# Shaping a nanobody against a DUF2442 protein

An aspartate flanked by two isoleucines sits in a strand of our target, a DUF2442 domain-containing protein from an unclassified Aureimonas. It is a charged residue with oily neighbours, in a site assembled from strands, helices and loops.

The target sequence is: MTYRIQQAHALDNHRLRIVWTDGLTGTVDFERFMRTVPIYAALHDPAVFRDVRLYEYGHSIYWMGPDGCEIDICPDVLRAEIDPDVAAWIDTMASDQNRQSAAE

The binder is a 120-residue nanobody, which starts as: QVKLQQSGGGLVQPGGSLRLSCAASESISGFHATGWYRQAPGNQRELVATIYGNGGELYADSVKGRFTISRDNAKNTVYLQMNNLEPGDTAVYYCNLREFISYFFSQRYWGQGTQVTVSS

A model of the two together, with the target as the first chain:
């Protein structure tokens, strides 16, 4: 399952307002990812978090990392934070990930 | 941290050829993809070609049959051979490396860009 993002902007307290291309809109709490995924450590700086950007055609959102890299996240994972059916699917994918490399 | 060093590019007449190179500062373990995007003035950046760590290749329809992507693992370098160049290929070409932490998380690195100009 692959979702695309139409709009994203930062809110206070490490939250994101996301509009998906299928019309769903929601607020995603990014704090959990910042605690558990090391590549997001830079996002604790509010100026970095606020500068969230969107890739062309809505394939993902990203931020500028400390080395000039772009740090992104799969839109499906963002959607899972507000959609229980997607969350269940992501949990299945995460279990399979322990045995296999991620697909492109 | 990975840095990408681009080389190649320049001015060429229609029908000519150029070869672009993109060297990574270290070898990349795990699943990854390296390739080129291009952006002409007034246009969105578009994918040109990508080669994955497992050897899979992907091309934009507009360049199929004319461009060939390849990898030299010993040099951590990816090449784009561009043949039969047309004025429509004029753009800044950016090397891109995408390193997948998982299906869900990735880091992307961009080269500095190199100008390719095709004019008579």

Numbering runs sequentially along each chain rather than following an antibody scheme. However plausible they look, the structures and binding effects here are all predictions, and none is measured.

Each candidate is made from the current lead and compared with it, and every change is in the binder. The first lead is the starting design, which has no reliable placement on the target.

## Candidate 1: Y52→N, Y103→E, F104→H

In the prediction, this set seems to hurt binding. It replaces aromatic residues in CDR2 (position 52) and CDR3 (103 and 104) with more polar ones, which are generally costlier to bury. Neither design docks convincingly, so contacts cannot explain the result. The starting design remains the lead.

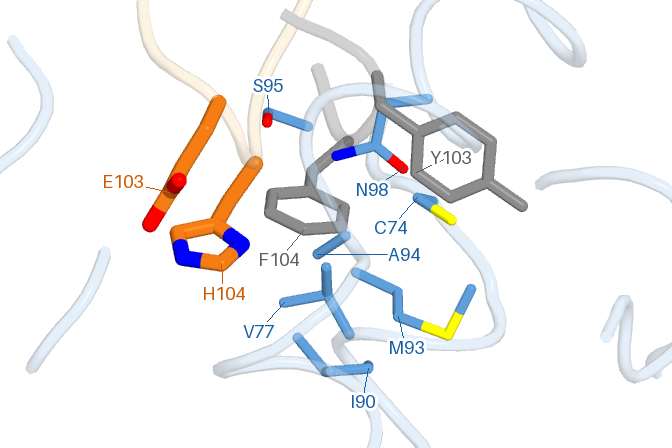
F104→H and Y103→E near target C74, V77, I90 and M93, with old side chains gray, new ones orange and target residues blue. Only one of the repeated predictions is pictured each time, with dashes for its possible hydrogen bonds; the description keeps to bonds found in a majority of the models.

## Candidate 2: I101→N, S102→F, Y109→V

Once these CDR3 changes are introduced, the nanobody becomes a weaker binder in the model. The loop gains a ring at 102, loses one at 109 and turns polar at 101. Its position on the target is still uncertain, leaving no contacts to compare, and we keep the lead.

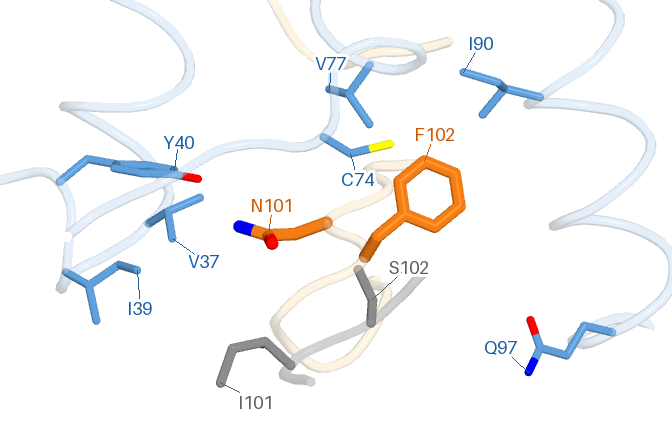
S102→F and I101→N beside target V37, I39 and Y40.

## Candidate 3: Y103→M, F104→Y, S106→H

With this trio, predicted binding goes down. CDR3 trades a ring for a flexible chain at 103, adds a hydroxyl at 104 and grows bulkier at 106. Again no dependable complex emerges to show which matters, and the changes are dropped.

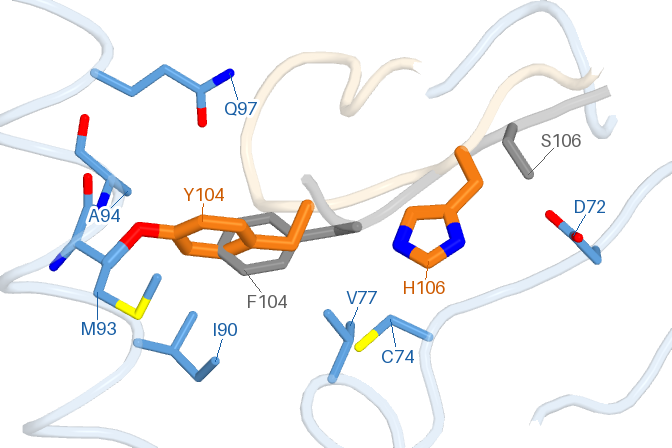
F104→Y and S106→H with target D72, C74, V77 and I90.

## Candidate 4: F31→E, S102→W

Grafting this pair onto the current lead improves its modelled grip on the target. The nanobody now takes up a definite position, with W102 in CDR3 resting against target T36, V37 and P38. Tryptophan's broad ring plausibly suits that mostly nonpolar patch. E31 in CDR1 makes no lasting contact, but the changes arrive together and share the credit.

This becomes the current lead, and we can now read an interface. Binder F104 and F105 lie against hydrophobic target residues, while the backbone at 104 and 106 hydrogen-bonds to the backbone of target C74 and D72.

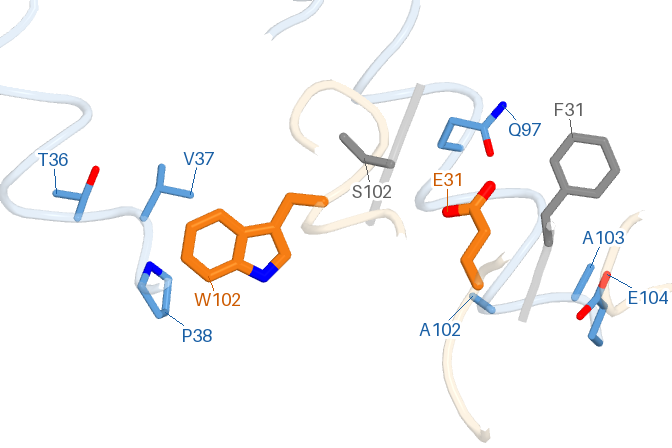
S102→W and F31→E, with target T36, V37, P38 and Q97.

## Candidate 5: W102→Y, F104→Y, Y109→L

My guess from the prediction is that these changes weaken binding greatly. In the lead, binder W102 covers target T36 to P38, F104 nestles among target C74, V77, I90, M93 and A94, and Y109 touches target C69. The candidate has no trustworthy placement, perhaps because so much packing is altered at once. The lead stands.

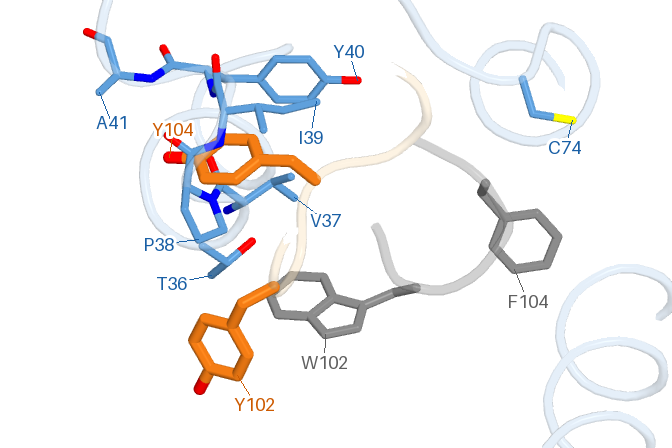
F104→Y and W102→Y laid onto the earlier design's pose, near target T36, V37, P38 and C74.

## Candidate 6: I101→L, W102→G

This pair is expected to weaken binding sharply. Leucine reshapes the side chain that meets target I39, and glycine removes the ring lying on target T36, V37 and P38. The docking becomes uncertain, which may mean that this arrangement of the loop depends on those contacts. Neither change is kept.

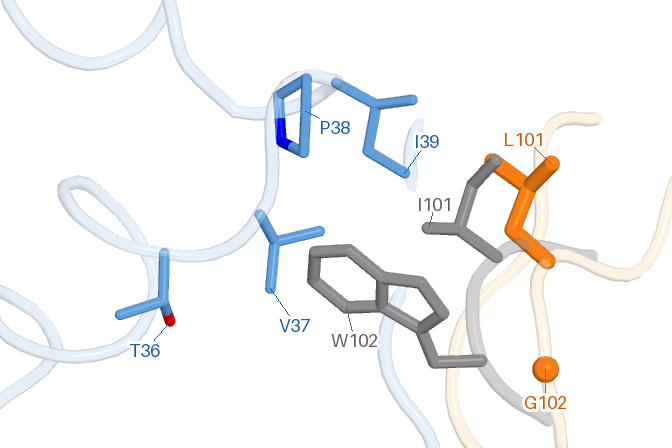
W102→G and I101→L beside target T36, V37, P38 and I39.

## Candidate 7: I101→L, S106→R, Y109→K

These changes seem to hurt computed binding badly. In the lead, binder S106 hydrogen-bonds to target D72 through both backbone and side chain, while I101 and Y109 touch target I39 and C69. Arginine may look like a natural partner for aspartate, but it probably needs more room than this close pairing allows. No clear complex survives to test that idea, and the lead is unchanged.

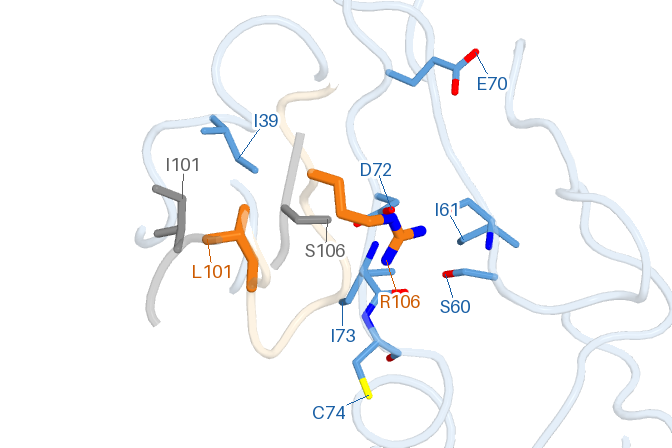
S106→R and I101→L laid onto the earlier design's pose, with target I39, E70, D72 and I73.

## Candidate 8: G53→S, F105→G, Q107→I

With these in place, the nanobody is predicted to be a much weaker binder. G53 in CDR2 has no regular target partner, and Q107 leans on target I71. F105 fills a hydrophobic hollow lined by target F33, V37, Y40, I73 and V77. Glycine would leave it empty unless another side chain moved in, which may be why the candidate fails to settle. We discard it.

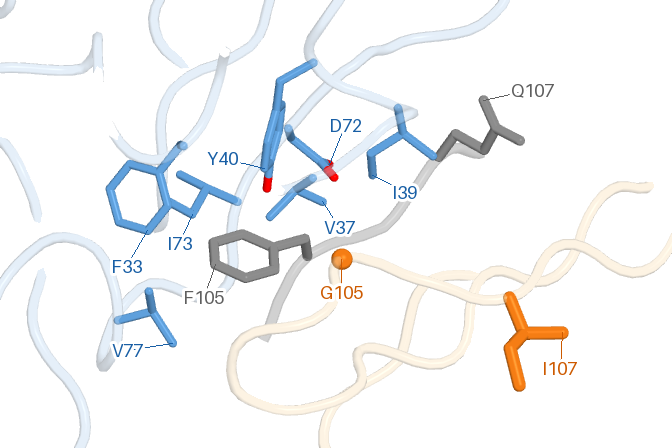
F105→G and Q107→I among target F33, V37, I39, Y40 and I73.

## Candidate 9: F104→Y, Q107→V

Modelled binding falls with this pair, and the placement becomes unreliable. While binder F104 sits among target V77, I90 and M93, an added hydroxyl may find neither room nor a partner. Valine also shortens the side chain that reaches target I71, so the cause is not isolated. The lead holds.

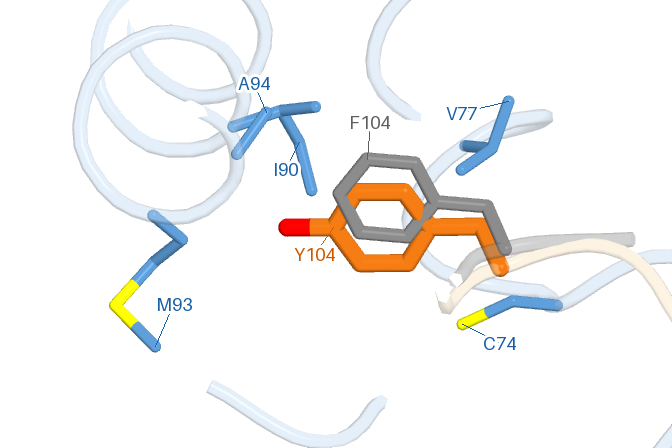
F104→Y with target C74, V77, I90, M93 and A94.

## Candidate 10: W102→A, Q107→I

Adding these to the current lead loosens its predicted grip. Alanine gives up most of the surface that W102 presents to target T36, V37 and P38. Isoleucine should be chemically at home beside target I71, yet the pair yields no well-defined complex. Both changes are set aside.

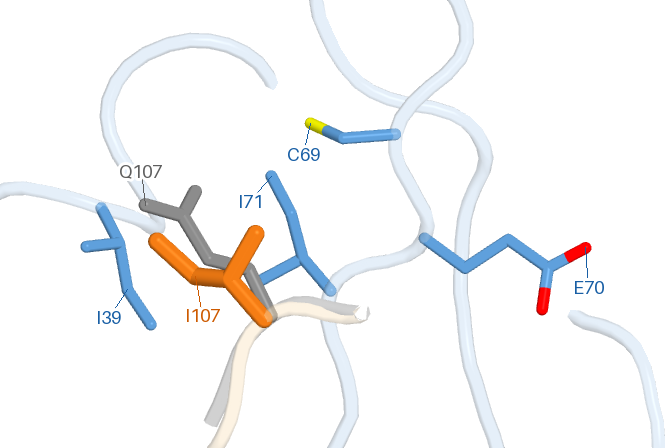
Q107→I next to target I39, C69, E70 and I71.

## Candidate 11: Q107→R, Y109→V

My reading of the model is that this pair weakens binding severely. Arginine brings a charge to the position touching hydrophobic target I71, and valine removes the ring on target C69. Either could disturb how CDR3 lies along the target strand, though the docking is too uncertain to tell. We stay with the lead.

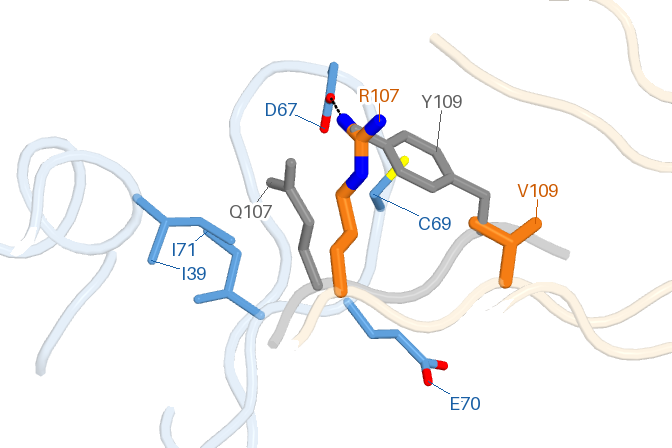
Q107→R and Y109→V near target I39, C69, E70 and I71.

## Candidate 12: F104→Y, S106→T

These two changes are expected to weaken binding by a wide margin. Each adds very little, a hydroxyl at 104 and a methyl at 106, but both affect residues that hydrogen-bond to the target backbone, at C74 and D72. The loss of a clear placement suggests little spare room in this arrangement. The candidate is dropped.

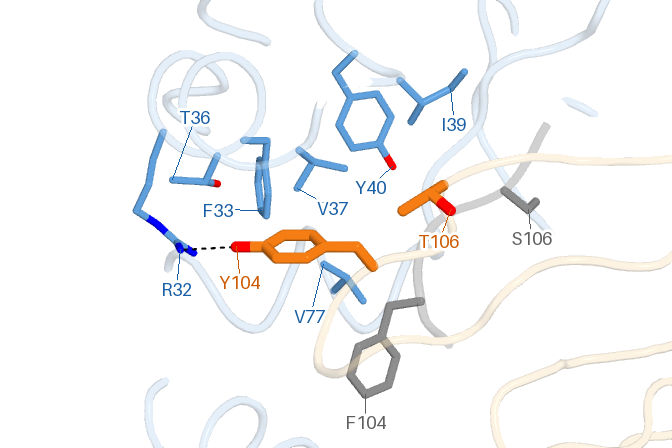
F104→Y and S106→T with target F33, V37, Y40 and V77.

## Candidate 13: Y103→I, F105→G, Q107→V

This combination seems to help predicted binding, and the nanobody shifts on the target. Binder position 103 leaves target M93 and Q97 for A94. V107 keeps the contact with target I71 and adds I39 and C69, a good setting for a small hydrophobic side chain.

G105 only grazes target Y40 and D72 to C74, but binder F104 now meets target F33, V37, Y40 and V77, largely taking over the hollow from F105. Binder W102 moves to target A94 and Q97. Contacts from the binder framework are lost, Q1 with target D67 and Q44 with target E56 and Y57.

F105→G and Q107→V each appeared in a losing candidate, so the benefit probably depends on the combination and the repacking it allows. This is the new lead.

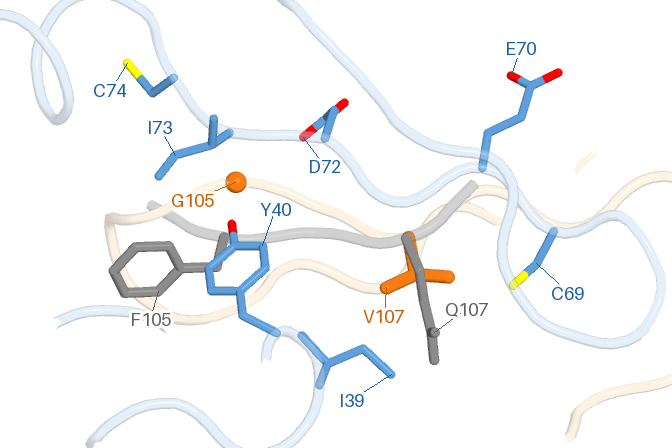
F105→G and Q107→V beside target I39, Y40, C69, D72 and I73.

## Candidate 14: A33→I, R108→F

Once this pair is introduced, the model gives a far weaker binder with no settled position. A33 in CDR1 has no persistent target contact. R108 in CDR3 forms a salt bridge with target D72 and a backbone hydrogen bond with target E70. Phenylalanine cannot supply the charge, a likely cost, although extra bulk at 33 may contribute. The lead is retained.

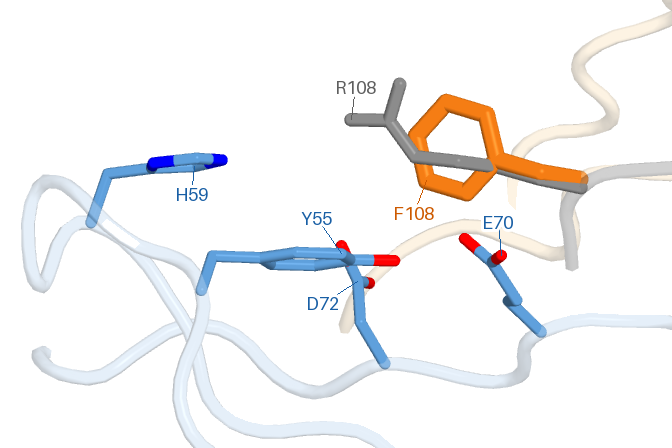
R108→F with target Y55, H59, E70 and D72.

## Candidate 15: W102→G, F104→Y

Here computed binding goes up. G102 gives up the tryptophan's contacts with target A94 and Q97. Y104 keeps the packing against target F33, V37, Y40 and V77 and the backbone bond to target C74, and binder Q1 returns to target D67.

Both changes fared poorly in earlier combinations, but the shift has given them different surroundings. The ring at 104 may now have space for a hydroxyl, and W102 has already left its original patch. The contacts do not clearly explain the gain. This candidate becomes the lead.

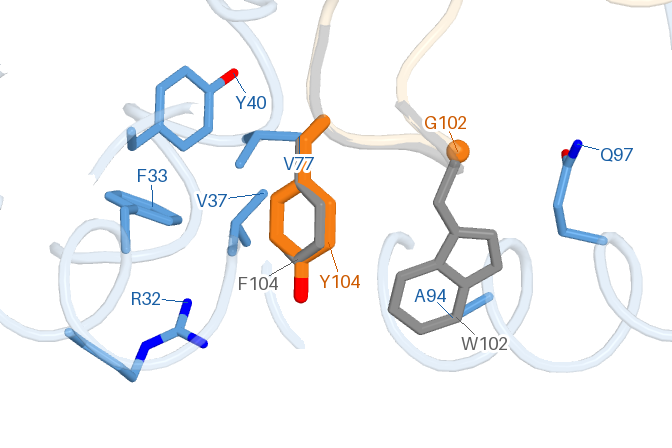
F104→Y and W102→G near target F33, V37, Y40, V77 and A94.

## Candidate 16: G53→P, G105→D, R108→L

Grafting these onto the current lead greatly loosens its predicted grip, and the docking turns doubtful. Leucine cannot reproduce R108's salt bridge to target D72 and alters the side chain touching target Y55. Aspartate at 105 puts a negative charge near that same D72, where glycine merely brushes the surface. Proline also constrains CDR2, which makes no steady contact at 53. Any of these could be responsible, and none is kept.

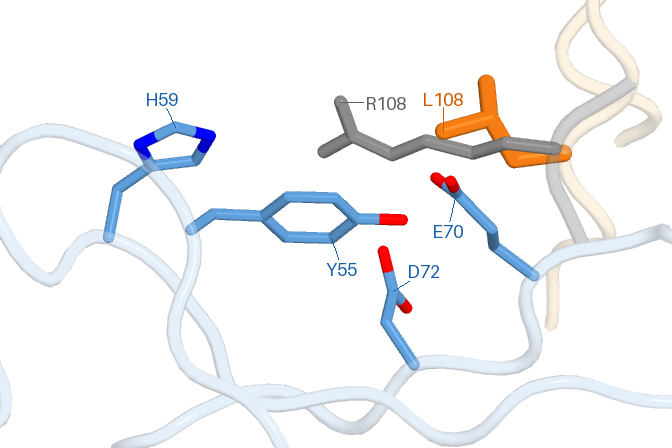
R108→L laid onto the earlier design's pose, with target Y55, H59, E70 and D72.

## Candidate 17: E57→I, E99→I, I101→L

My guess, following the prediction, is that this set strengthens binding. Binder I101 touches only target I39, whereas L101 also reaches V37 and Y40, and binder Y104 gains target T36. Leucine's shape seems to suit this patch in the shifted arrangement, though it featured in losing candidates before.

Positions 57 in CDR2 and 99 in CDR3 make no sustained target contact before or after. Removing their negative charges might ease the approach to an acidic site, so leucine cannot take sole credit. All three changes are kept.

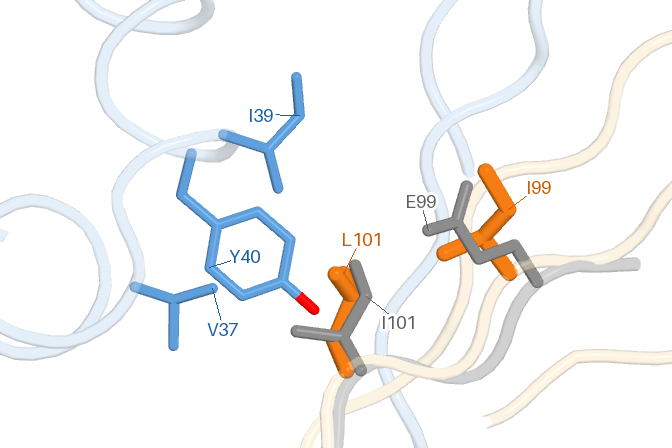
I101→L and E99→I with target V37, I39 and Y40.

## The resulting design

Candidate 17 is the best overall. It has a confidently modelled interface and is predicted to bind far better than the start. It carries F31→E, E57→I, E99→I, I101→L, S102→G, Y103→I, F104→Y, F105→G and Q107→V.

Its sequence is: QVKLQQSGGGLVQPGGSLRLSCAASESISGEHATGWYRQAPGNQRELVATIYGNGGILYADSVKGRFTISRDNAKNTVYLQMNNLEPGDTAVYYCNLRIFLGIYGSVRYWGQGTQVTVSS

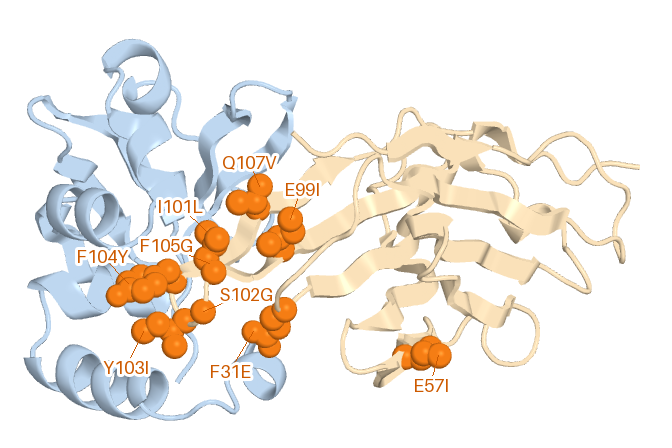
The whole final complex, with the target pale blue, the binder pale orange and side chains that differ from the start as orange spheres.

## What this target wants

The predictions favor a CDR3 that runs along the target strand, with the backbone of binder 104, 106 and 108 bonded to target C74, D72 and E70. Target D72, the aspartate we began with, takes hydrogen bonds from a small serine at 106 and a salt bridge from arginine at 108.

They also favor an aromatic ring in the hollow around target F33, V37, Y40 and V77, supplied here by binder Y104 with glycine beside it. Aliphatic side chains complete the packing: binder L101 on target V37, I39 and Y40, I103 on target M93, A94 and R99, and V107 on target I39, C69 and I71.

At the margins, binder Y109 touches target C69, W110 hydrogen-bonds to target E70, and E31 meets target Q100. Binder Q1 and Q44 lie against target D67 and E56/Y57.

Judging from combined changes, the predictions discourage enlarging S106, removing the charge at 108, replacing Y109, or placing a charge at 105 or 107. Preferences at 101 to 105 appear to depend on how the loop sits, so judge each of those side chains together with its neighbours.